# Reading an antibody interface on a DUF6894 family protein

The target is a DUF6894 family protein from Bradyrhizobium, possibly a single domain of it: MEHAARLGILELMPKYFFHVHSAKPSHDEVGEDLPDDETAWRAATRLVGEVMRDINGKFRPGQDWSLEVTNEARKPIYFITIGSRKLA

The starting binder is an antibody Fv: VH: QVQLVQSGAEVKKPGASVKVSCKASGYNIIADPIHWVRQAPGQRLEWMGWIRRFFGSTRYSQKFQDRVTITRDTSTTTAYMELSSLRSEDTAVYYCALEFISYGGEIEIIWGQGTMVTVSS VL: DIVMTQSPDSLAVSLGERATINCKSSQSLLDSRSGKNRLAWYQQKPGQPPNLLIYWASTRASGVPDRFSGSGSGTDFTLTISSLQAEDVAVYYCHQYNPFPHTFGGGTKVEIK

Predicted starting complex, target first:
């Protein structure tokens, strides 16, 4: 019950950065403290889902959109890309 | 373009609470923080805190942390700032602002129009 | 909290002349990891939200006229308007944006003499 109350535990959490690559790119300088890479991956998939919903058709066939997750050393660890095309 | 539209002016009594909304429209930038900043008449700007809308993570100024709660609606592009136990010195214009940084390191800041909150007895 | 001290509180400058505004922080704003000072300047006109002029102490924001420049490092910073125009009448604020809390200077009111 009292395990997670120490401030020092939070200071050990890795930081992850979520960068959007699109027509208007978004570079994440703030970052998010997450316990591990798997948690960062789950957050990335949720972020992509929310972005796709909010675009509401403004993402046109032939356009690319991607999300890059980097760790605290600024090294890429995950990349999600969404492509589309018109087939006739 | 991205716009931030805030809720309307409010008049409150001391001891009450106020909740100001800030809705983003346009290109969706959901990972970047939304800041809350206030300005009392004739005084300097005062940073209250921020929320990263998608993550829900917040940071508060120590001055306000016992009285301010910054939240968001997980299904919309709206953030909220609630300030409790209002006093006359809380009379101010309350702004939300969206900050993001491009890959070139260029900072862009988009401000809401401001919400006047008047606390009077 | 980092205290931001601006000077002067107000100044009157003739059209076309140089306006100089100073800002001092109680702690260094230099981020040793990036080598950048986390200091911005804002212009605010009555009834309007602030408008970003300068960030990283010396980088001009998009659309801001060349007459605005920022300089300084560490704890001492300056905003310079090289040739004051009528539309530059406003209150100017410095702003430090370390992770938290962010703090602002007291403002400098610039008027036409």
């Amino acid at each position: 019950m009292e395990h997670a109350a120490r401030l020092g535990i939070l200071e050990l959490m890795p930081k992850y950065f979520f960068h959007v690559h699109s027509a208007k790119p978004s570079h994440d300088e703030v970052g998010e403290d997450l316990p591990d890479d798997e948690t960062a991956w789950r957050a990335a998939t949720r972020l992509v889902g929310e972005v796709m919903r909010d675009i509401n058709g403004k993402f046109r066939p032939g356009q690319d959109w991607s999300l890059e997750v980097t760790n605290e050393a600024r090294k890429p660890i995950y990349f999600i890309t969404i492509g589309s095309r018109k087939l006739a | 373009q991205v716009q931030l539209v805030q809720s309307g002016a409010e008049v409150k009594k001391p001891g009450a609470s106020v909740k100001v909304s800030c809705k983003a429209s346009g290109y969706n930038i959901i990972a970047d923080p939304i800041h809350w900043v206030r300005q009392a008449p004739g005084q300097r700007l005062e940073w209250m805190g921020w929320i990263r809308r998608f993550f829900g993570s917040t940071r508060y100024s120590q001055k306000f942390q016992d009285r301010v709660t910054i939240t968001r609606d997980t299904s919309t592009t709206t953030a909220y700032m609630e300030l409790s136990s209002l006093r006359s010195e809380d009379t101010a214009v309350y702004y939300c602002a969206l900050e993001f940084i491009s890959y070139g390191g260029e900072i862009e800041i988009i401000w809401g129009q401001g919400t006047m909150v008047t606390v009077s007895s | 909290d980092i205290v931001m001290t601006q000077s002067p509180d107000s100044l009157a400058v003739s059209l076309g002349e140089r306006a100089t505004i100073n800002c001092k922080s109680s702690q260094s704003l230099l981020d040793s990891r990036s080598g950048k000072n986390r200091l911005a300047w804002y212009q605010q006109k009555p009834g309007q939200p602030p408008n970003l002029l300068i960030y990283w102490a010396s980088t001009r924001a998009s659309g801001v006229p060349d007459r605005f420049s920022g300089s300084g490092s560490g704890t001492d910073f300056t905003l310079t308007i090289s040739s004051l125009q009528a539309e530059d009448v406003a209150v100017y604020y410095c702003h430090q944006y370390n992770p938290f809390p962010h703090t602002f200077g007291g403002g400098t009111k610039v008027e036409i003499k």

Every structure here is modelled, and every verdict on binding is a prediction from those models, not a measurement. Numbering runs sequentially along each chain. Binder residues are marked heavy or light, and the template is the best design so far.

The starting design sits on its heavy chain. In CDR-H1, heavy N28 and D32 hydrogen-bond to target D54 and S26, while heavy I30 rests on target helix residues L47, E50 and V51. In CDR-H2, heavy F54 and F55 cover the helix and nearby target F18, and heavy W50, R52 and S57 engage the acidic target loop from D28 to E32. CDR-H3 follows the target from K24 to E29.

## Candidate 1

How does heavy I30->W/F55->S compare with the starting design?

Result: It ranks far lower, and the model cannot place it reliably. Tryptophan may crowd the helix where heavy I30 lies, while serine cannot cover target F18 and E32 as heavy F55 does. Either substitution could be responsible.

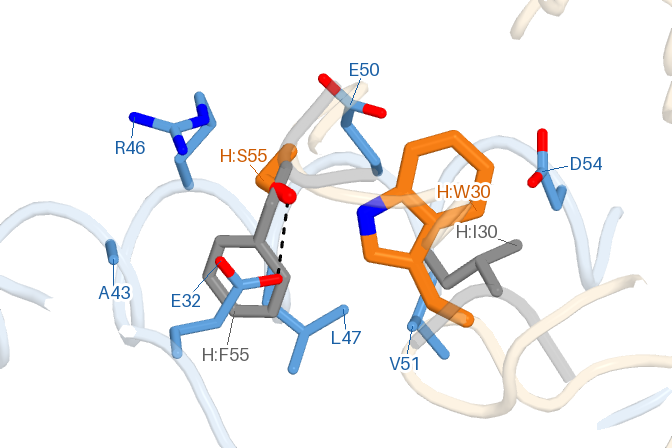
Heavy I30->W/F55->S near target E32, L47, E50 and V51, with old side chains gray, new ones orange and target residues blue. The close-ups each come from a single predicted structure, whose polar contacts are dashed; some don't hold up in repeat predictions, and the text doesn't count them.

## Candidate 2

What follows from heavy D32->H/F100->M?

Result: The modelled interface deteriorates, leaving the binding position uncertain. Histidine may not reproduce the hydrogen bond from heavy D32 to target S26. Methionine also replaces the CDR-H3 ring lying against target K24, so the effects cannot be separated.

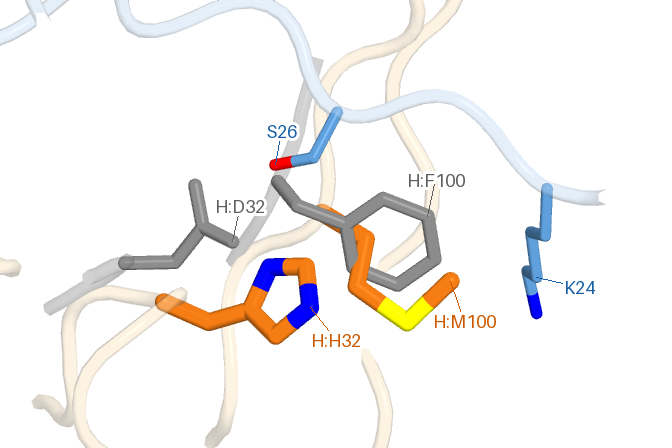
Heavy D32->H/F100->M laid onto the earlier pose, beside target K24 and S26.

## Candidate 3

Where does heavy A31->M/S102->N rank?

Result: It comes out far behind in the prediction, with no dependable placement. Heavy A31 has no lasting target contact, and heavy S102 only grazes target H27. Those sparse contacts do not explain the drop.

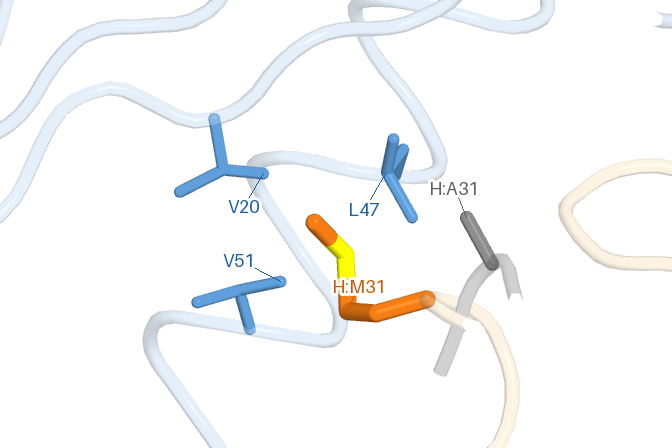
Heavy A31->M laid onto the earlier pose, near target V20, L47 and V51.

## Candidate 4

What does heavy R53->G/S102->R do?

Result: The candidate ranks far lower and finds no convincing orientation. The original residues merely brush target D54 and H27, respectively. Both larger replacements of heavy S102 accompany large losses, hinting at limited room, although glycine could also loosen CDR-H2.

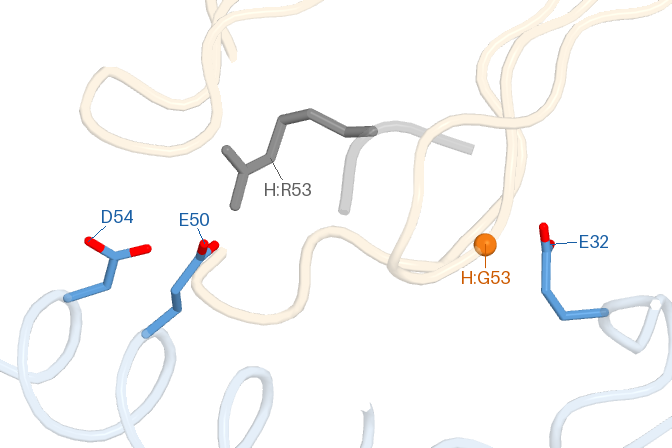
Heavy R53->G laid onto the earlier pose, near target E32, E50 and D54.

## Candidate 5

How does heavy I29->F/F55->S fare?

Result: The modelled interface deteriorates sharply, and its geometry is uncertain. Heavy I29, at the fringe of target S26, becomes bulkier. Heavy F55 again loses the ring that meets target F18, a plausible cause shared with candidate 1.

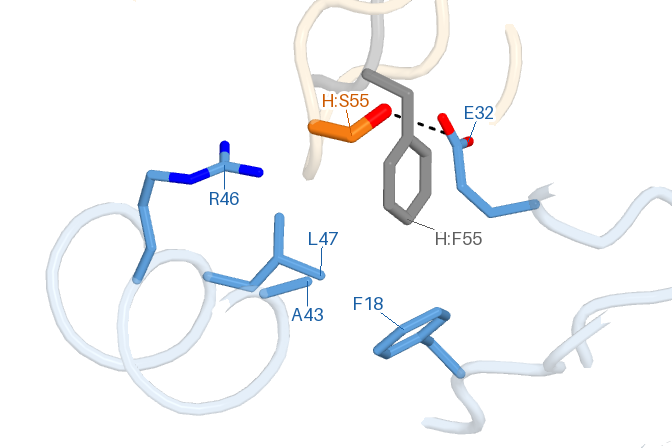
Heavy F55->S among target F18, E32, A43 and L47.

## Candidate 6

What is predicted for heavy Y27->V/I30->Q/F55->I?

Result: It falls far behind, without a trustworthy pose. Heavy Y27 has no regular target contact to lose, but glutamine brings a polar group toward target L47 and V51. Isoleucine keeps heavy position 55 hydrophobic yet lacks a flat ring, so shape may matter there too.

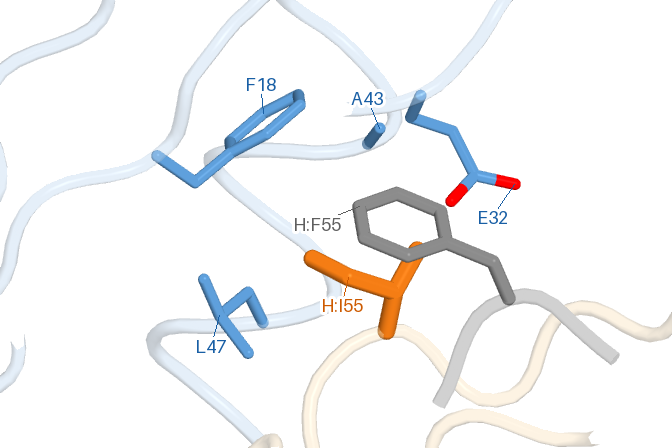
Heavy F55->I near target F18, E32, A43 and L47.

## Candidate 7

What happens with heavy R52->L/Y103->E?

Result: The design ranks far lower and cannot be positioned with confidence. Heavy R52 forms salt bridges with target D28 and E32 and a hydrogen bond to the G31 backbone, none of which leucine's side chain can make. Glutamate meanwhile replaces the ring against target P25 and adds negative charge near an acidic loop.

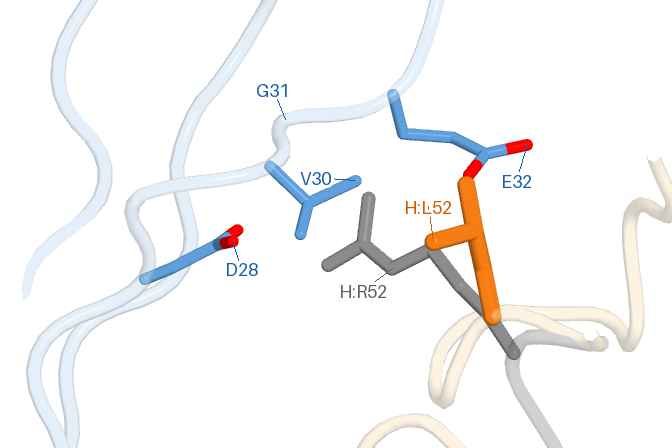
Heavy R52->L laid onto the earlier pose, by target D28, V30, G31 and E32.

## Candidate 8

How does the prediction respond to heavy D32->S/Y103->G?

Result: The interface deteriorates greatly, with no clear docking arrangement. Serine is shorter than aspartate and may miss target S26. Glycine removes the side chain resting on target P25 and may make CDR-H3 more flexible.

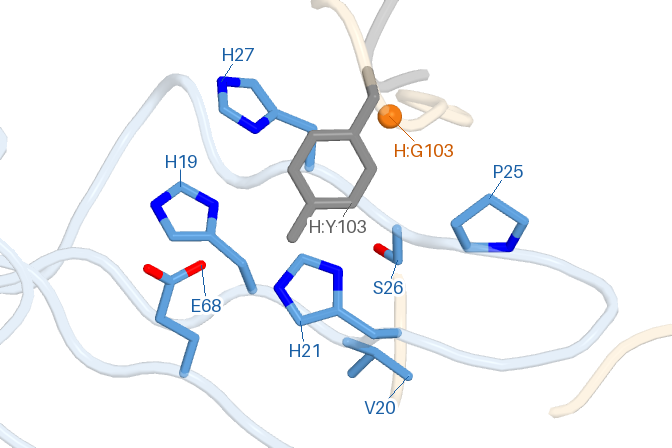
Heavy Y103->G near target H21, P25, H27 and E68.

## Candidate 9

Where does heavy Y27->V/I30->F/R52->L land?

Result: It lands far behind in the prediction, its placement unresolved. Beyond shrinking the noncontacting heavy Y27, it puts another aromatic against the target helix and again removes the charge facing target D28 and E32. Either of those could be costly.

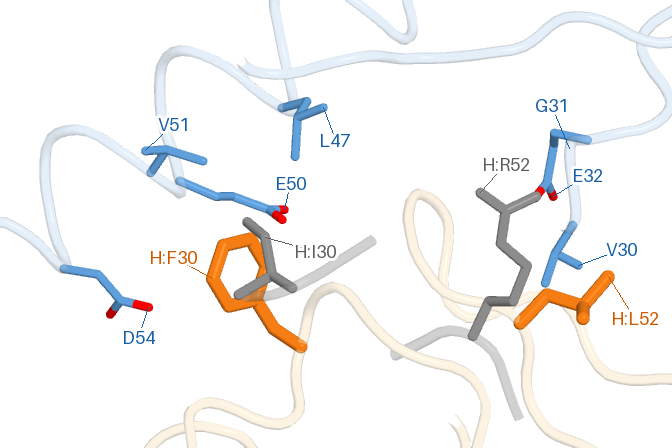
Heavy I30->F/R52->L near target G31, E32, L47 and V51.

## Candidate 10

What comes of heavy D32->S/F54->L/I101->V?

Result: It ranks lower, and no reliable pose emerges. Leucine offers less surface than heavy F54 to target R46, L47 and E50, and the bond to target S26 is again at risk. Valine could keep heavy I101's backbone hydrogen bond with target H27, but has less reach toward E29.

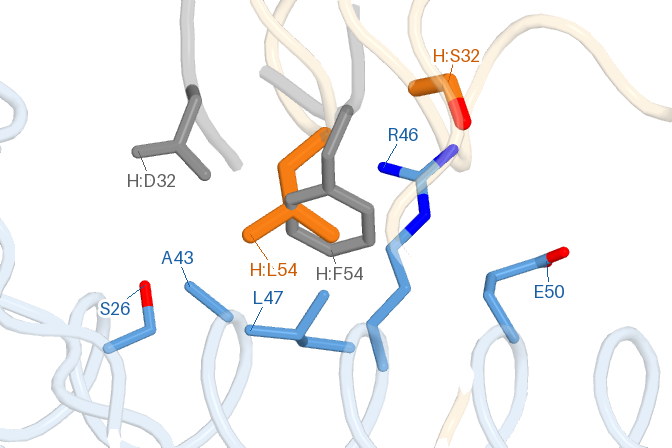
Heavy D32->S/F54->L beside target S26, R46, L47 and E50.

## Candidate 11

How does heavy R52->A/Y103->Q fare together with light R33->Y?

Result: The combination comes out far behind, and the model does not settle on a pose. Light R33, in CDR-L1, has no persistent target contact. Losing heavy R52's salt bridges is a likelier cause, though the ring against target P25 also disappears.

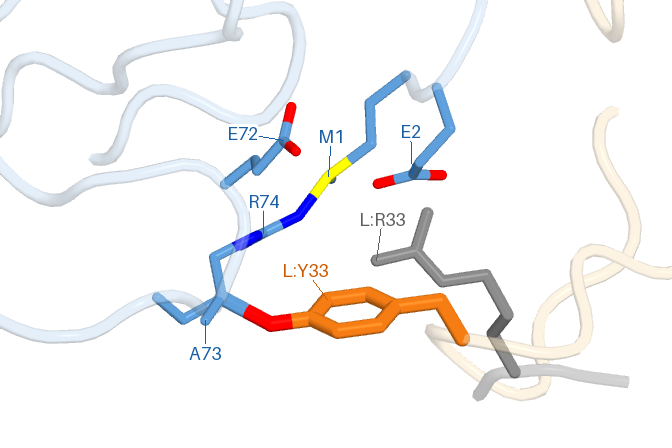
Light R33->Y near target M1, E2, E72 and R74.

## Candidate 12

What is the effect of heavy R52->I/F54->Q?

Result: The modelled interface deteriorates heavily, leaving the orientation in doubt. Isoleucine cannot pair with the target's acidic loop, and glutamine is a poor substitute for a ring over target L47. Every replacement of heavy R52 accompanies a large loss, though none is tested alone.

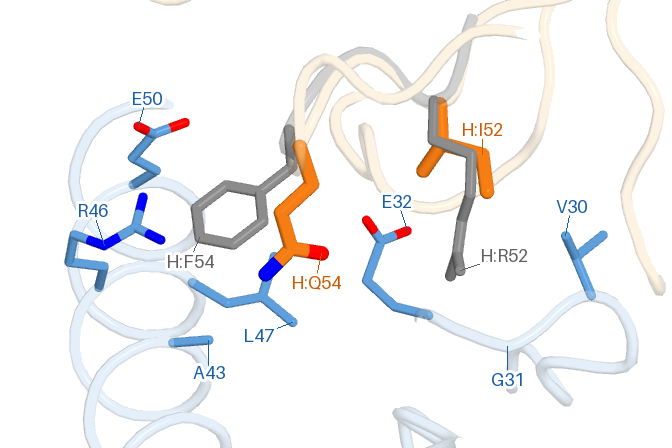
Heavy R52->I/F54->Q laid onto the earlier pose, near target E32, R46, L47 and E50.

## Candidate 13

How does heavy E99->R/F100->T compare with the template?

Result: It ranks higher and becomes the template. Heavy E99 has no steady contact, whereas the arginine lightly touches target E29. Threonine gives up heavy F100's contact with target K24, and heavy I29 takes over from I30 against target E50. Reversing the charge near an acidic loop plausibly helps, but no new salt bridge appears and neither substitution is isolated.

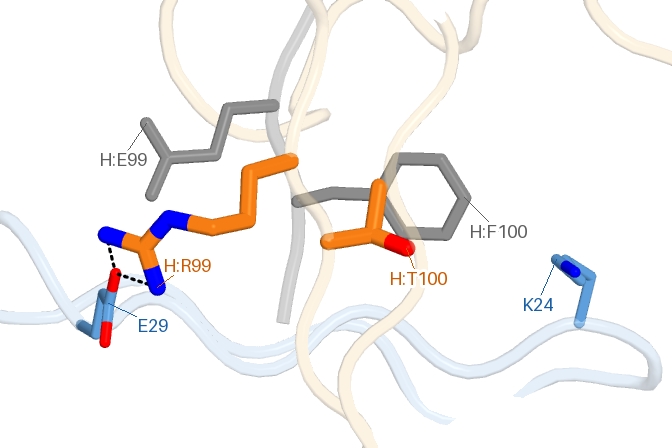
Heavy E99->R/F100->T beside target K24 and E29.

## Candidate 14

What does heavy A31->S/R53->S do to the ranking?

Result: The ranking is essentially unchanged, so the template stays. Heavy S31 just reaches target S26, and heavy position 53 now makes no consistent contact with either side chain. Light R33 comes against target R74 without evident benefit. The arginine at heavy position 53 appears dispensable.

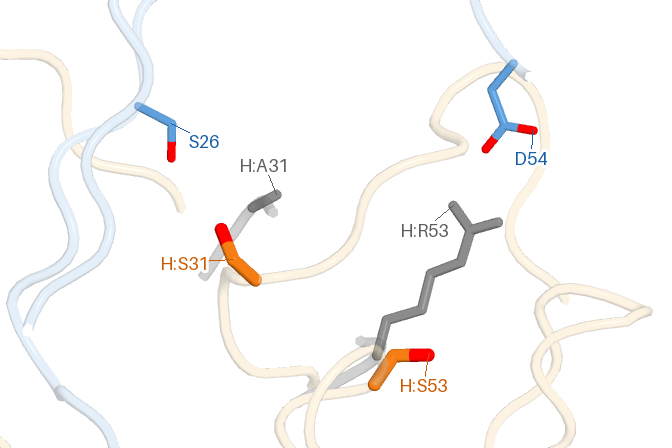
Heavy A31->S/R53->S near target S26 and D54.

## Candidate 15

What is predicted for heavy I30->L/A31->L/S57->T?

Result: The modelled interface improves, and all three substitutions carry forward. Heavy L31 nestles against target F18 and L47, where alanine makes no lasting contact. Heavy T57 keeps the hydrogen bond to target E32 and adds packing against it. Heavy position 30 trades contact with target V20 for a light touch on E50, which heavy I29 leaves.

Filling the hydrophobic patch is a plausible source of the gain. Methionine at heavy position 31 accompanies a loss in candidate 3, however, so side-chain shape or the partner substitutions probably matter.

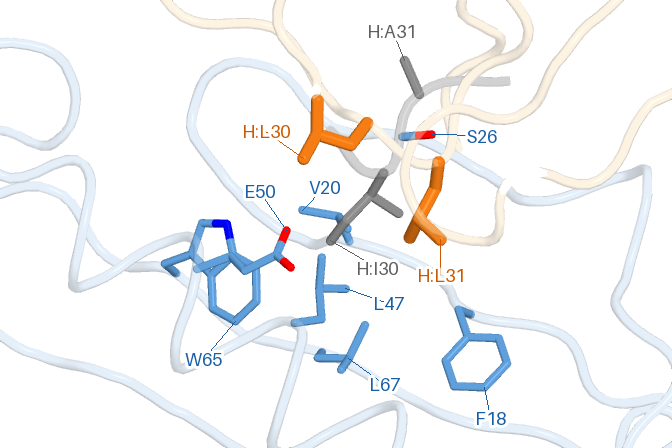
Heavy I30->L/A31->L among target F18, V20, L47 and E50.

## Candidate 16

How does heavy I101->P/Y103->N fare?

Result: It comes out about level in the prediction and is not kept. Heavy I101 loses its backbone hydrogen bond with target H27 and its contact with E29. Heavy Y103, which in this template lies against target H19, H21 and H27 and hydrogen-bonds to H21 and E68, loses those contacts too. Proline only skims target K24 and P25, and asparagine K24. The contacts do not explain the tie, but it suggests that this part of CDR-H3 is adaptable.

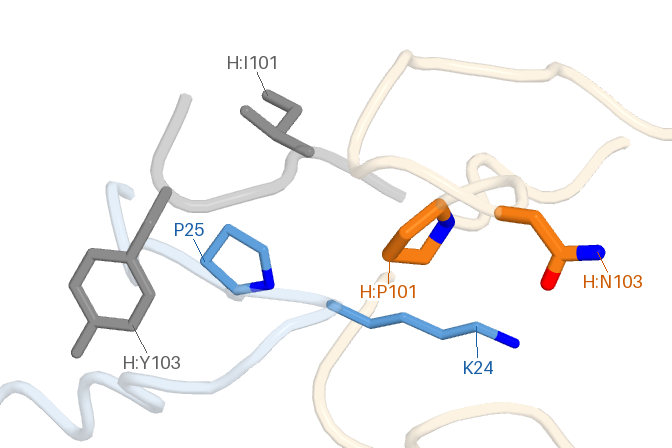
Heavy I101->P/Y103->N near target K24 and P25, with the old binder laid onto the new pose.

## Candidate 17

What follows from heavy R53->L together with light P101->H?

Result: The pair ranks higher and is adopted. Neither the CDR-H2 position nor the CDR-L3 position holds a target contact before or after. Elsewhere, heavy N28 gains a hydrogen bond to the backbone of target K24 and contact with S26, while heavy L30 reaches target V51. The benefit may be indirect, through how the loops sit.

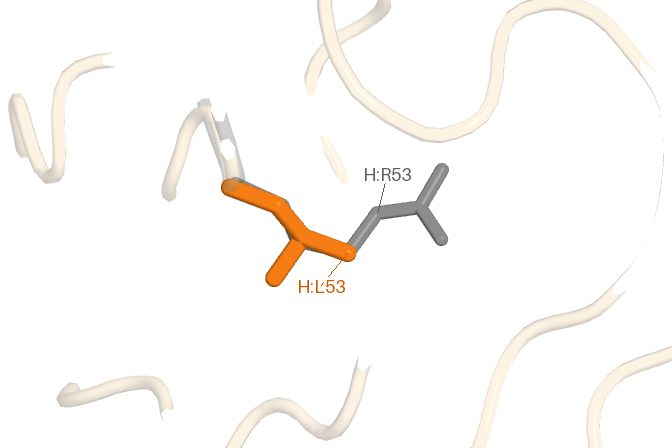
Heavy R53->L, with no target residue close enough to be drawn.

## What the predictions favor

Candidate 17 is the best design overall, ranking far higher than the start with a confidently modelled interface. It carries heavy I30->L/A31->L/R53->L/S57->T/E99->R/F100->T and light P101->H.

Its sequence is: VH: QVQLVQSGAEVKKPGASVKVSCKASGYNILLDPIHWVRQAPGQRLEWMGWIRLFFGTTRYSQKFQDRVTITRDTSTTTAYMELSSLRSEDTAVYYCALRTISYGGEIEIIWGQGTMVTVSS VL: DIVMTQSPDSLAVSLGERATINCKSSQSLLDSRSGKNRLAWYQQKPGQPPNLLIYWASTRASGVPDRFSGSGSGTDFTLTISSLQAEDVAVYYCHQYNPFHHTFGGGTKVEIK

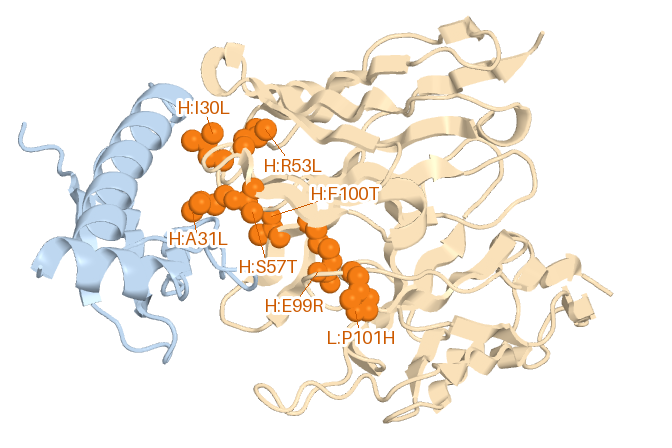
The final complex, with the target pale blue, the binder pale orange and side chains that differ from the start as orange spheres.

On the target's helix and neighbouring strand, the predictions favor well-fitted hydrophobic side chains. Leucines at heavy 30 and 31 cover target F18, L47, E50 and V51, while phenylalanines at heavy 54 and 55 span target F18, A43, R46 and L47.

Along the target loop, they favor positive charge and hydrogen bonds. Heavy R52 bridges target D28 and E32, heavy T57 bonds to E32, and heavy D32 to S26. Light R38 pairs with target E29, and heavy W50 and light F100 cover target V30, though these three binder residues are never varied. Heavy I101 and Y103 add hydrogen bonds but appear replaceable in at least one combination.

Because substitutions always come in groups, the warnings are inferences. The predictions disfavor removing heavy R52's charge, replacing the rings at heavy 54 and 55, putting aromatic or polar side chains at heavy 30, changing heavy D32 and enlarging heavy S102.